The target is TusB from Enterobacter sp., a small protein of the sulfur relay that modifies tRNA. Its site spans helices and adjoining loops that mix hydrophobic and charged side chains.

Target sequence: MLHTLSHSPWHADIEGLLRMLGDGDELLLIQDGVLAAIDGGRFIEILNNAPIKVIALKDDIDARGLAGQISTKIDVVGYTDFVKLAIKHPTQMSW

The binder is an antibody Fv, starting from: VH: QITLKESGPTLVKPTQTLTLTCTFSGFSLSSGDIFVSWIRQPPGKALEWLASIFLERYNFYNPSLKSRLTVTKDTSKNQVVLTMTNMDPVDTATYYCARDISTDSAYWGQGTLVTVSS VL: DIQMTQSPSSLSTSVGDRVTITCRASQDVLNNLAWYQQKPGKAPKLLIYDATSLQSGVASRFSGSGSGTDFTFTISSLQPEDVATYFCQQYLYDPLTFGQGTKLEIK

Here is the predicted structure of the unmutated complex.
């Protein structure tokens, strides 16, 4: 399953997201969801301890001026790779 | 209505360990998607964030105080507990527990004044 | 750590006046900024979150603006019950940090 976080993690159901994680699931951060990947923020600690691959969309990082502020443990991808993730997973859940 | 109440000693001697308890009413800590924070305010000074807990296992500490702080959650008692070791007179402050700015409205306890004195 | 600097440190004005308080962050905190009111002997009360969003149950005379490093809190028409200390908080980076506060009094 592909999980997509598009809202600020301060205003999203992070406990619900963590509870719904299954083997082979991935988390894609888009829009305000990229705030969860900030190095020195509190949510990156939560995500680094979760059993999930975390990916963030470069365009949304750049739009918010966050280049250089993203944890090195987060994969940053372009729009082409974003589309491949959406095709790879048969089911998706938005947060 | 959601309320938080701090409890614990109001007078502590230097070097002693402070233990404060935050008790929630009108909300269950087991429902899960909140940060609970401890914040202190020395008399006439700015607020200082001490620690937060999310779920039972994600603990966050102010780096300047990290070696002295422990925060835990007991969902069966609807409580969050702060422990602060090696108290000093400069730690005299009003201590607040708060439900943090997350998906819900922020709620603060009334605070408890802790005086550290011989 | 991100320093939050408020201006002015104190302000005395009349009922009905417009009040403006500023907060400057030492680094870009986007819109992750809150404003609190603290009356003497009381816990802080959240007024504004996400820089501009009014908390539920808060009077519409309170507002916030700005983003990044420069933020403004406004009371459109000061009321007697607004005598308090006001302060900002950033919540993008840990440690969470608060402004020193602005003491608001009525002449």
């Amino acid at each position: 399953m592909l999980h997509t976080l598009s809202h600020s993690p301060w205003h999203a159901d992070i406990e619900g997201l963590l509870r719904m994680l299954g083997d082979g699931d991935e988390l894609l951060l888009i829009q305000d969801g990229v705030l969860a990947a900030i190095d020195g923020g509190r949510f990156i600690e939560i995500l680094n301890n979760a059993p999930i691959k975390v990916i963030a969309l470069k365009d949304d990082i750049d739009a918010r001026g966050l280049a250089g502020q993203i944890s090195t443990k987060i994969d940053v991808v372009g729009y082409t790779d974003f589309v491949k993730l959406a095709i790879k997973h048969p089911t998706q859940m938005s947060w | 209505q959601i309320t938080l109440k701090e409890s614990g000693p109001t007078l502590v001697k230097p070097t002693q360990t402070l233990t404060l308890t935050c008790t929630f009413s009108g909300f269950s800590l087991s429902s899960g998607d909140i940060f609970v924070s401890w914040i202190r305010q020395p008399p006439g000074k700015a607020l200082e964030w001490l620690a937060s807990i999310f779920l039972e296992r994600y603990n966050f500490y102010n780096p300047s105080l990290k070696s002295r702080l422990t925060v835990t959650k007991d969902t069966s008692k609807n409580q969050v507990v702060l422990t602060m070791t090696n108290m000093d007179p400069v730690d005299t402050a009003t201590y607040y527990c708060a439900r943090d700015i997350s998906t819900d409205s922020a709620y603060w306890g009334q605070g408890t004044l802790v005086t550290v004195s011989s | 750590d991100i320093q939050m600097t408020q201006s002015p440190s104190s302000l005395s004005t009349s009922v009905g006046d417009r009040v403006t308080i500023t907060c400057r962050a030492s680094q870009d905190v986007l819109n992750n900024l809150a404003w609190y009111q603290q009356k003497p002997g009381k816990a802080p009360k959240l007024l504004i979150y996400d820089a501009t969003s009014l908390q539920s149950g808060v009077a519409s005379r309170f507002s916030g603006s700005g983003s990044g490093t420069d933020f403004t809190f406004t009371i459109s028409s000061l009321q007697p019950e607004d005598v308090a200390t006001y302060f900002c908080q950033q919540y993008l980076y840990d440690p969470l940090t608060f402004g020193q506060g602005t003491k608001l009094e009525i002449k």

All structures here are computer models, and the effects on binding are predicted by scoring their interfaces, not measured. Numbering runs sequentially along each chain and follows no antibody scheme. Binder residues are labelled heavy or light, and unlabelled residues belong to TusB. Each mutant is made from and compared with the best design so far, called the parent.

With heavy Ser102Arg and light Asn32Gln in place, the binder is predicted to slightly outbind the starting design. Heavy Arg102, in CDR-H3, loses the serine's backbone hydrogen bond to His11 and only brushes that loop, while light Gln32 remains peripheral. Heavy Asp33 gains a backbone hydrogen bond to Glu15, but the contacts offer no clear explanation. Both substitutions are kept.

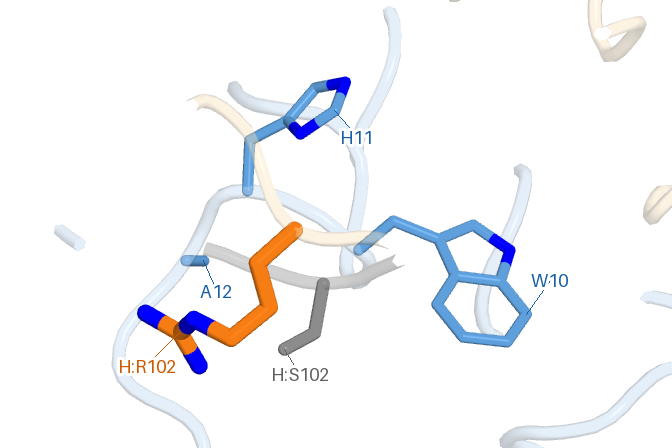
Heavy Ser102Arg beside Trp10, His11 and Ala12, with the old side chain gray, the new one orange and target residues blue. In every panel, a dashed line is a polar contact in that particular model; the discussion ignores those that don't recur across predictions.

For the heavy Tyr58Gln and light Tyr49Leu/Leu96Glu mutant, predicted affinity falls. Heavy Gln58 trades packing on Ile46 for a hydrogen bond to Asn49, light Leu49 still meets His11, and light Glu96 forms a salt bridge with Arg42. The new polar bonds may not repay the cost of desolvation and lost hydrophobic contact. The parent stays.

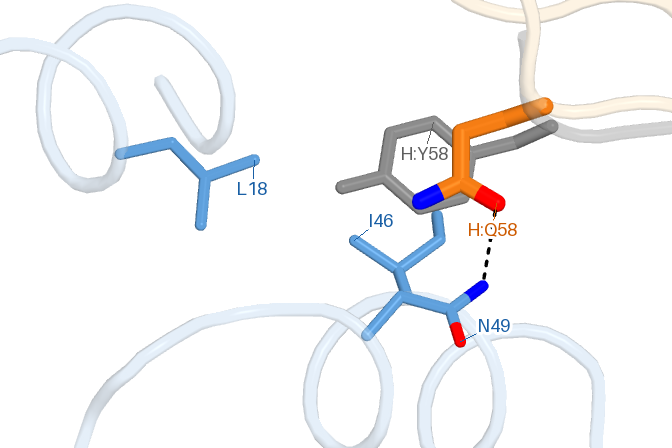
Heavy Tyr58Gln with Leu18, Ile46 and Asn49.

What heavy Phe54Trp/Thr103Arg with light Leu30Asn produces is tighter predicted binding. The larger ring of heavy Trp54, in CDR-H2, keeps Ile14 and Ile46 and also reaches Glu15 and Leu18. Heavy Arg103 replaces packing on His11 with a salt bridge to Asp13 and a main-chain hydrogen bond to Trp10, and light Asn30 adds a bond to the Arg64 backbone. Fuller hydrophobic coverage and complementary charge may both contribute. This mutant becomes the parent.

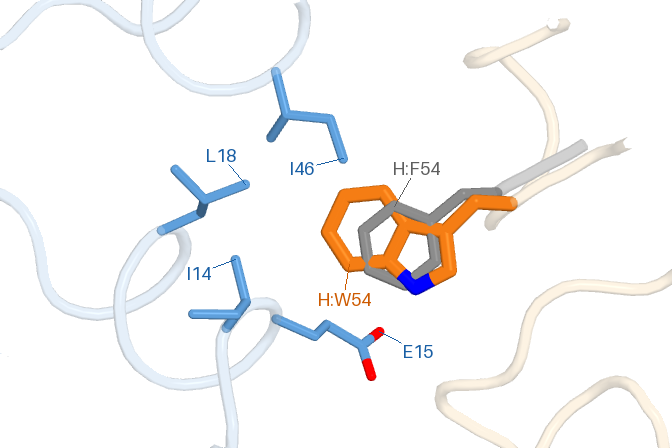
Heavy Phe54Trp with Ile14, Glu15, Leu18 and Ile46.

Scoring heavy Gly32Ser/Arg57Lys/Asp100Glu suggests essentially unchanged binding in the model. Heavy positions 32 and 57 make no lasting contact with TusB before or after, and heavy Glu100 preserves the aspartate's salt bridge to Arg42. Either acid seems able to reach this partner. The parent is retained.

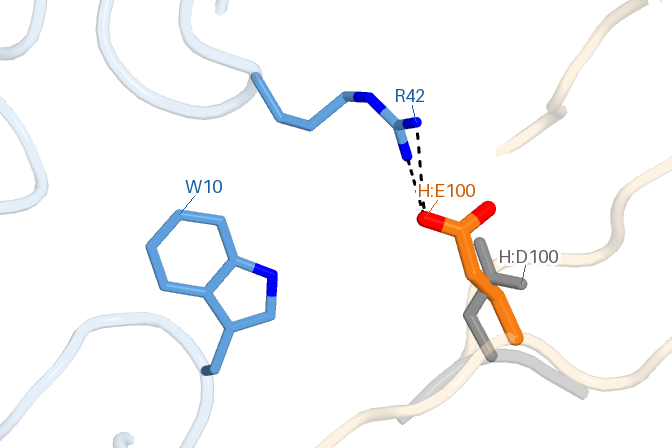
Heavy Asp100Glu with Trp10 and Arg42.

Carrying heavy Trp54Tyr/Arg57Asp/Phe60Leu and light Asn30Leu, the binder is expected to fall far short of the parent. Heavy Tyr54 bonds to the Glu15 backbone but leaves Ile14 and Leu18, and heavy Leu60 holds Arg42 while losing Glu45 and Ile46. Light Leu30 gives up the bond to Arg64, and heavy position 57 stays off the interface. Thinner packing over the helices is a likely cause, and the mutant is dropped.

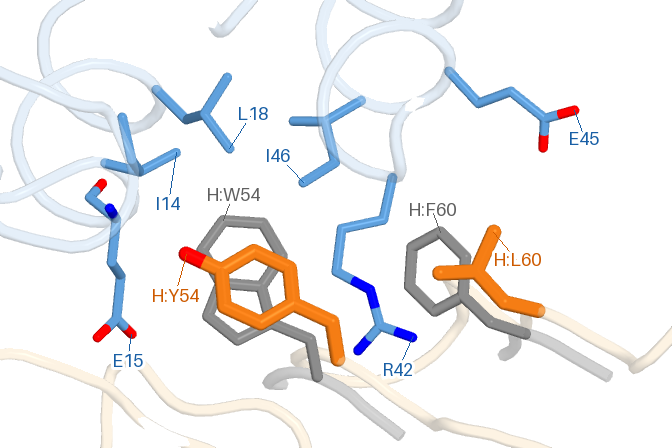
Heavy Trp54Tyr/Phe60Leu with Ile14, Leu18, Arg42, Glu45 and Ile46.

For heavy Ser31Thr/Asp100Glu with light Val29Ile/Asn31Lys, computed affinity rises slightly. Of the new residues, only heavy Glu100 steadily touches the target, maintaining the Arg42 salt bridge. Nearby in CDR-L1, light Asn30 now rests on Leu35 and light Gln32 on Trp10, so a small adjustment of that loop may help, although other contacts are lost. All four substitutions are carried forward.

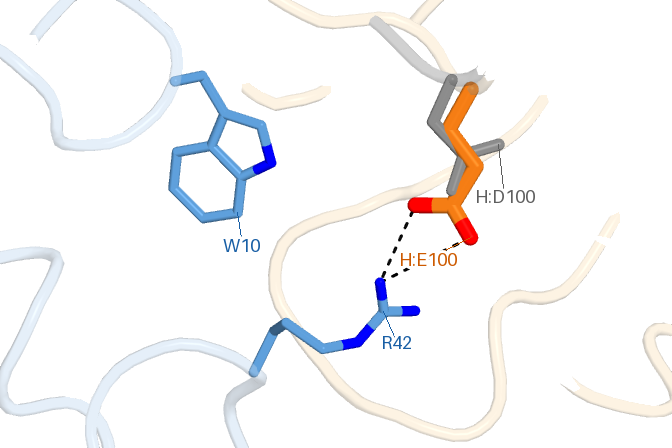
Heavy Asp100Glu beside Trp10 and Arg42.

Heavy Trp54Phe/Arg102Asn/Arg103Pro with light Lys31Gly produces much weaker predicted binding. Heavy Phe54 no longer reaches Glu15 or Leu18, and heavy Asn102 loses hydrogen bonds to the Pro9 and Ala12 backbones. Heavy Pro103 lies against Trp10 and His11 without the former hydrogen bonds, consistent with proline having no donor. Light position 31 remains out of contact, so the heavy-chain losses probably dominate. None is kept.

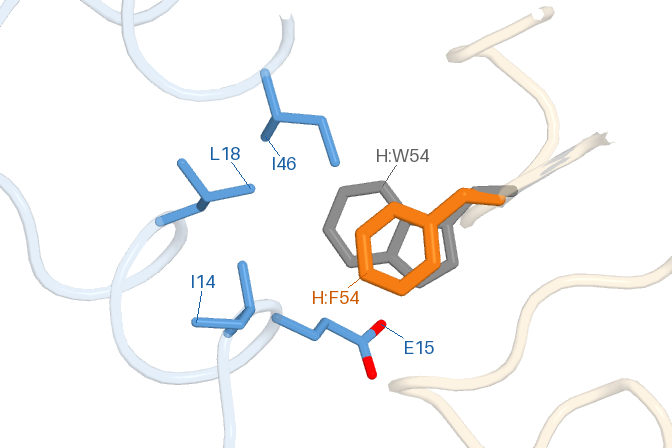
Heavy Trp54Phe with Ile14, Glu15, Leu18 and Ile46.

Scoring heavy Trp54Met/Glu100Asp predicts poorer binding. Heavy Asp100 still pairs with Arg42, whereas heavy Met54 retains only Ile46 from the patch the tryptophan covered. Because the acids appear interchangeable, the likelier cause is the exchange of a broad, rigid ring for a flexible chain. The parent stands.

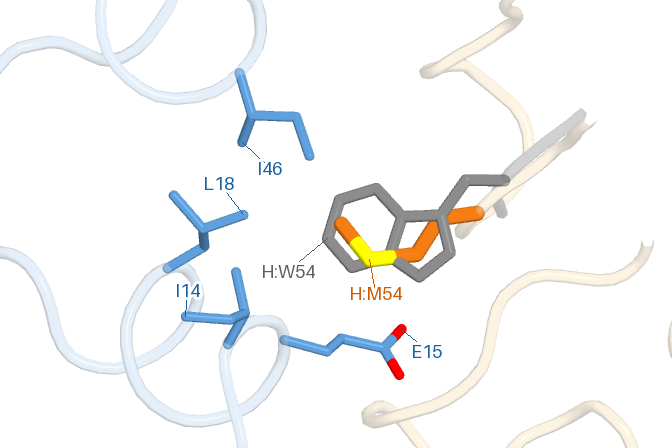
Heavy Trp54Met with Ile14, Glu15, Leu18 and Ile46.

With heavy Glu100Asp/Arg102Gly in place, the modelled binder roughly matches the parent and does not replace it. The Arg42 salt bridge persists, and heavy Gly102 bonds through its backbone to His11 in place of the arginine's bonds to Pro9 and Ala12. That a whole side chain can go suggests that heavy position 102 is permissive.

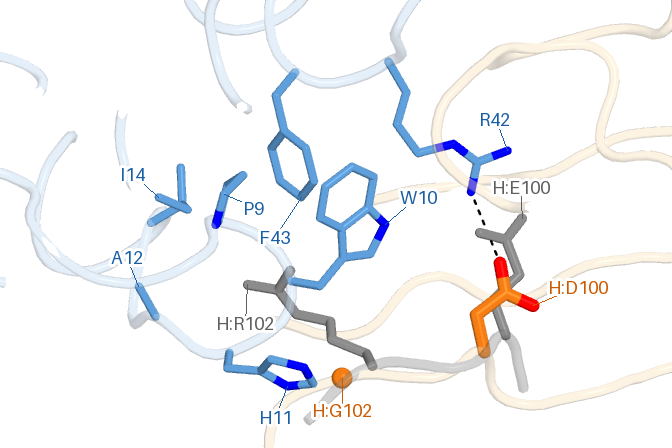
Heavy Glu100Asp/Arg102Gly with Pro9, His11, Ala12 and Arg42.

For light Gln32Met/Leu96His, predicted affinity slips slightly. Light Met32 lies against Trp10 as the glutamine did, and light His96 turns a marginal contact into packing on Trp10 and a hydrogen bond to Arg42. These gains do not explain the result, though heavy Tyr58 does lose touch with Ile46. The parent is kept.

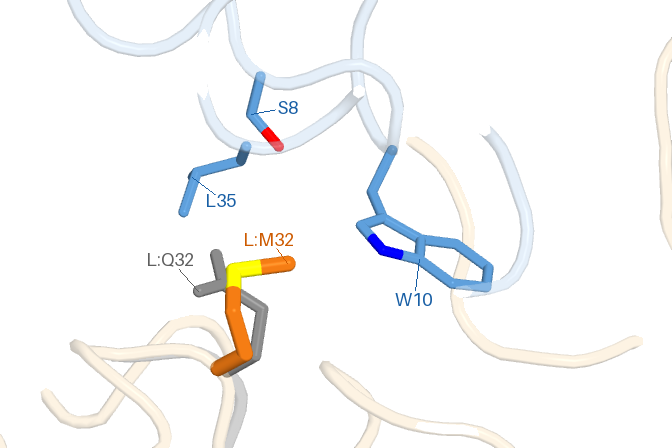
Light Gln32Met with Ser8, Trp10 and Leu35.

What heavy Phe35Lys/Trp54Met/Arg103Trp with light Leu92Met produces is far weaker computed binding. Heavy Lys35, in CDR-H1, abandons the phenylalanine's contacts with Arg42, Phe43 and Ile46, and heavy Met54 again holds only Ile46. Heavy Trp103 keeps the main-chain bond to Trp10 but not the bond to His11, while light Met92 loses Trp10. Stripping aromatic cover from the hydrophobic patch plausibly accounts for much of the decline. The mutant is discarded.

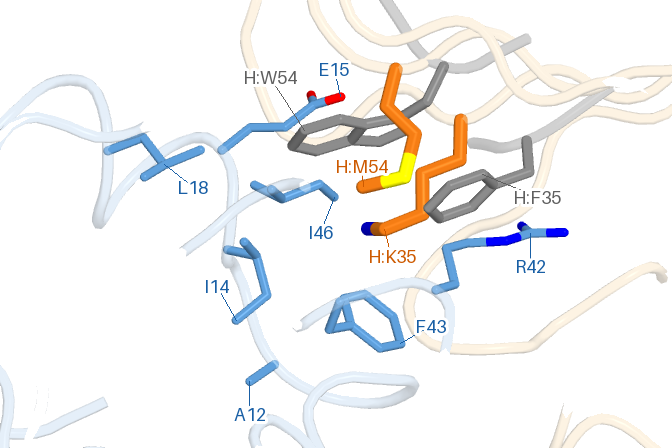
Heavy Phe35Lys/Trp54Met with Ile14, Leu18, Arg42, Phe43 and Ile46.

Scoring heavy Phe35Trp/Trp54Val with light Asn30Ile/Leu92Gln points to poorer predicted binding. Heavy Trp35 keeps Phe43 and Ile46 but loses Arg42, which the small heavy Val54 now touches instead of the tryptophan's patch. Light Ile30 and light Gln92 only graze the surfaces their predecessors lay against. An aromatic ring at heavy position 35 apparently cannot offset looser packing by both chains, and the parent remains.

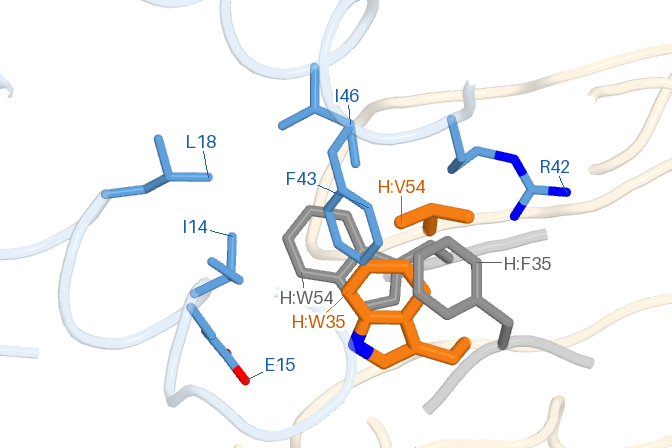
Heavy Phe35Trp/Trp54Val with Ile14, Leu18, Arg42, Phe43 and Ile46.

With heavy Phe35Glu and light Tyr93Leu, the binder is predicted to underperform the parent by a wide margin. Heavy Glu35 forfeits the ring's packing and brings a negative charge close to Glu15, while heavy Trp54 shifts off Ile14. Light Leu93, in CDR-L3, keeps Gly40 but loses Ile38 and the hydrogen bond to Gln69. Repulsion and lost contact could both matter, and neither substitution is kept.

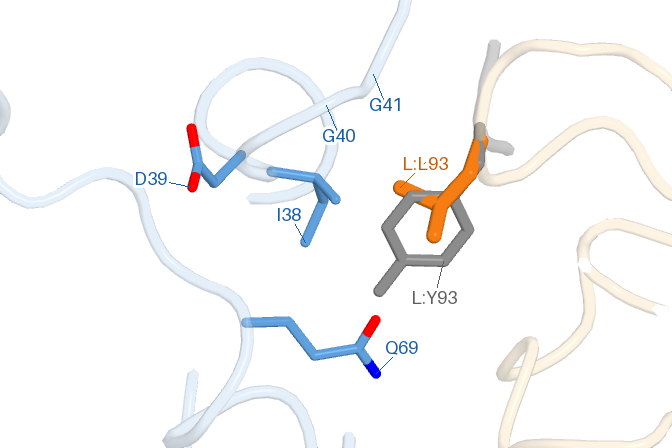
Light Tyr93Leu with Ile38, Gly40 and Gln69.

For heavy Arg103Thr with light Leu92Tyr, modelled affinity falls steeply. Heavy Thr103 still touches His11 but loses the hydrogen bonds to the Trp10 and His11 backbones, and neighbouring heavy Arg102 releases Pro9 and Ala12. Light Tyr92 gains Leu66 and a bond to Gln69 at the expense of Trp10. The hold on the loop around Trp10 seems worth more than these additions. The parent is unchanged.

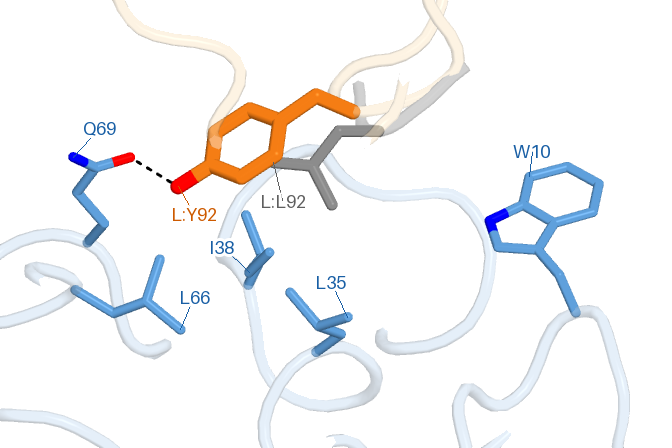
Light Leu92Tyr with Trp10, Ile38, Leu66 and Gln69.

Heavy Asp33Asn/Arg102Asn produces practically unaltered predicted binding. Heavy Asn33 replaces a like-charge approach to Asp13 with a hydrogen bond and also bonds to the Ile14 and Glu15 backbones. Heavy Asn102 gives up the bonds to Pro9 and Ala12. The effects may cancel, or both may be small, as the earlier glycine at heavy position 102 would suggest. The mutant is not adopted.

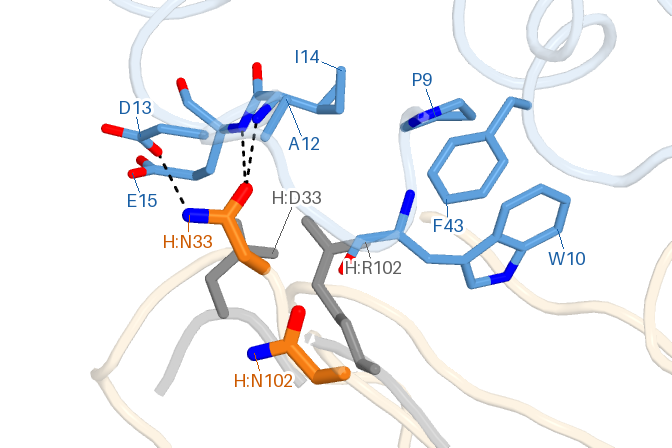
Heavy Asp33Asn/Arg102Asn with Pro9, Ala12, Asp13, Ile14 and Glu15.

Scoring heavy Trp54Phe/Phe60Leu suggests poorer binding in the model. Heavy Phe54 keeps Ile14 and Ile46 but not Glu15 or Leu18, and heavy Leu60 leaves Ile46 and only skims Arg42. Both replacements are hydrophobic yet smaller, which implies that size and shape matter on this surface. The parent stays.

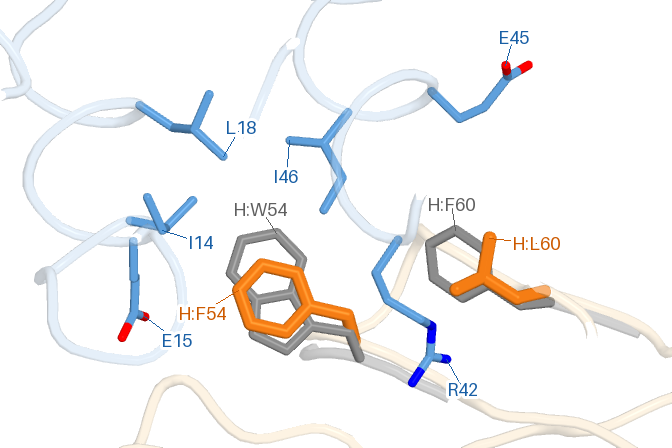
Heavy Trp54Phe/Phe60Leu with Ile14, Glu15, Leu18, Arg42 and Ile46.

With heavy Leu55Arg/Tyr58Met and light Asn30Lys in place, the binder is expected to be about level with the parent. Heavy Arg55 rests on Glu15 as the leucine did, without forming a salt bridge, and heavy Met58 preserves the Ile46 contact while adding Asn49. Light Lys30 exchanges Leu35 for Leu66 and a bond to the Arg64 backbone. These positions seem tolerant when packing is maintained or replaced. The substitutions are not carried forward.

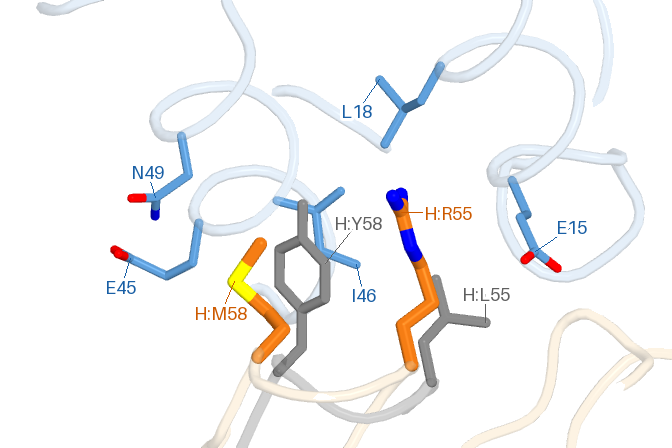
Heavy Leu55Arg/Tyr58Met with Glu15, Ile46 and Asn49.

For heavy Asp33Asn/Trp54Phe with light Asn30Asp, predicted affinity drops sharply. Heavy Asn33 again bonds to Asp13, and light Asp30 keeps Leu35 and touches Arg64 without a salt bridge. Heavy Phe54 loses Glu15 and Leu18, while CDR-H3 sheds hydrogen bonds to Pro9, Trp10 and Ala12. The smaller ring and looser loop may together explain the fall, though no substitution is isolated. The parent is retained.

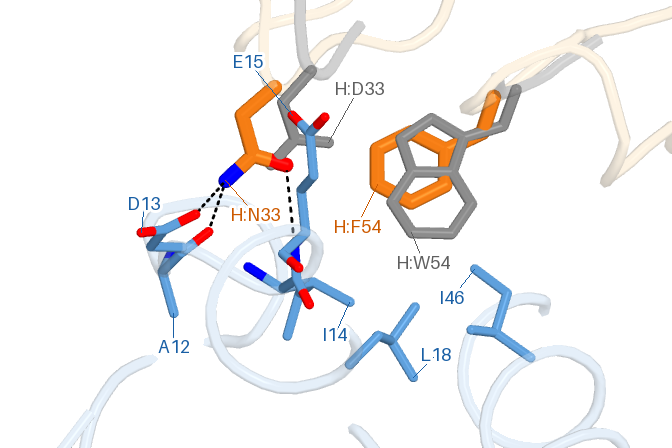
Heavy Asp33Asn/Trp54Phe with Asp13, Ile14, Glu15, Leu18 and Ile46.

The best design overall is the sixth mutant, which differs from the start by heavy Ser31Thr/Phe54Trp/Asp100Glu/Ser102Arg/Thr103Arg and light Val29Ile/Leu30Asn/Asn31Lys/Asn32Gln. It is predicted to bind far better than the starting design, and its interface is modelled with confidence.

Final sequence: VH: QITLKESGPTLVKPTQTLTLTCTFSGFSLSTGDIFVSWIRQPPGKALEWLASIWLERYNFYNPSLKSRLTVTKDTSKNQVVLTMTNMDPVDTATYYCAREIRRDSAYWGQGTLVTVSS VL: DIQMTQSPSSLSTSVGDRVTITCRASQDINKQLAWYQQKPGKAPKLLIYDATSLQSGVASRFSGSGSGTDFTFTISSLQPEDVATYFCQQYLYDPLTFGQGTKLEIK

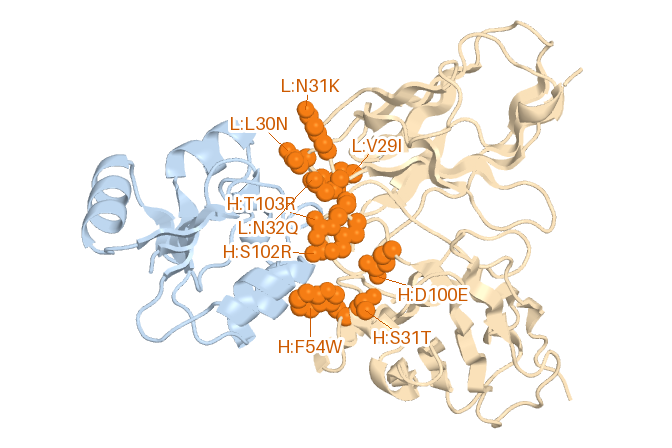
The final complex, with TusB pale blue, the binder pale orange and side chains that differ from the start as orange spheres.

Against TusB, the predictions favor broad aromatic side chains over the helical patch of Ile14, Leu18, Phe43 and Ile46: tryptophan at heavy position 54, supported by phenylalanine at heavy positions 35 and 60. They also favor arginine at heavy position 103, hydrogen bonded to the backbone of Trp10 and His11. Light Leu92 and light Tyr93 extend the packing across Trp10, Ile38 and Gly40. Arg42 pairs with either acid at heavy position 100 and with light Asp94, though the need for those charges is untested. Heavy positions 55 and 102 appear permissive, and heavy position 58 seems to accept tyrosine or methionine against Ile46.

Since the substitutions come in groups, these preferences are inferences. The predictions argue against smaller residues at heavy positions 54 and 60, charge at heavy position 35, loosening CDR-H3 from the Trp10 loop, and adding polar bonds at the cost of hydrophobic packing.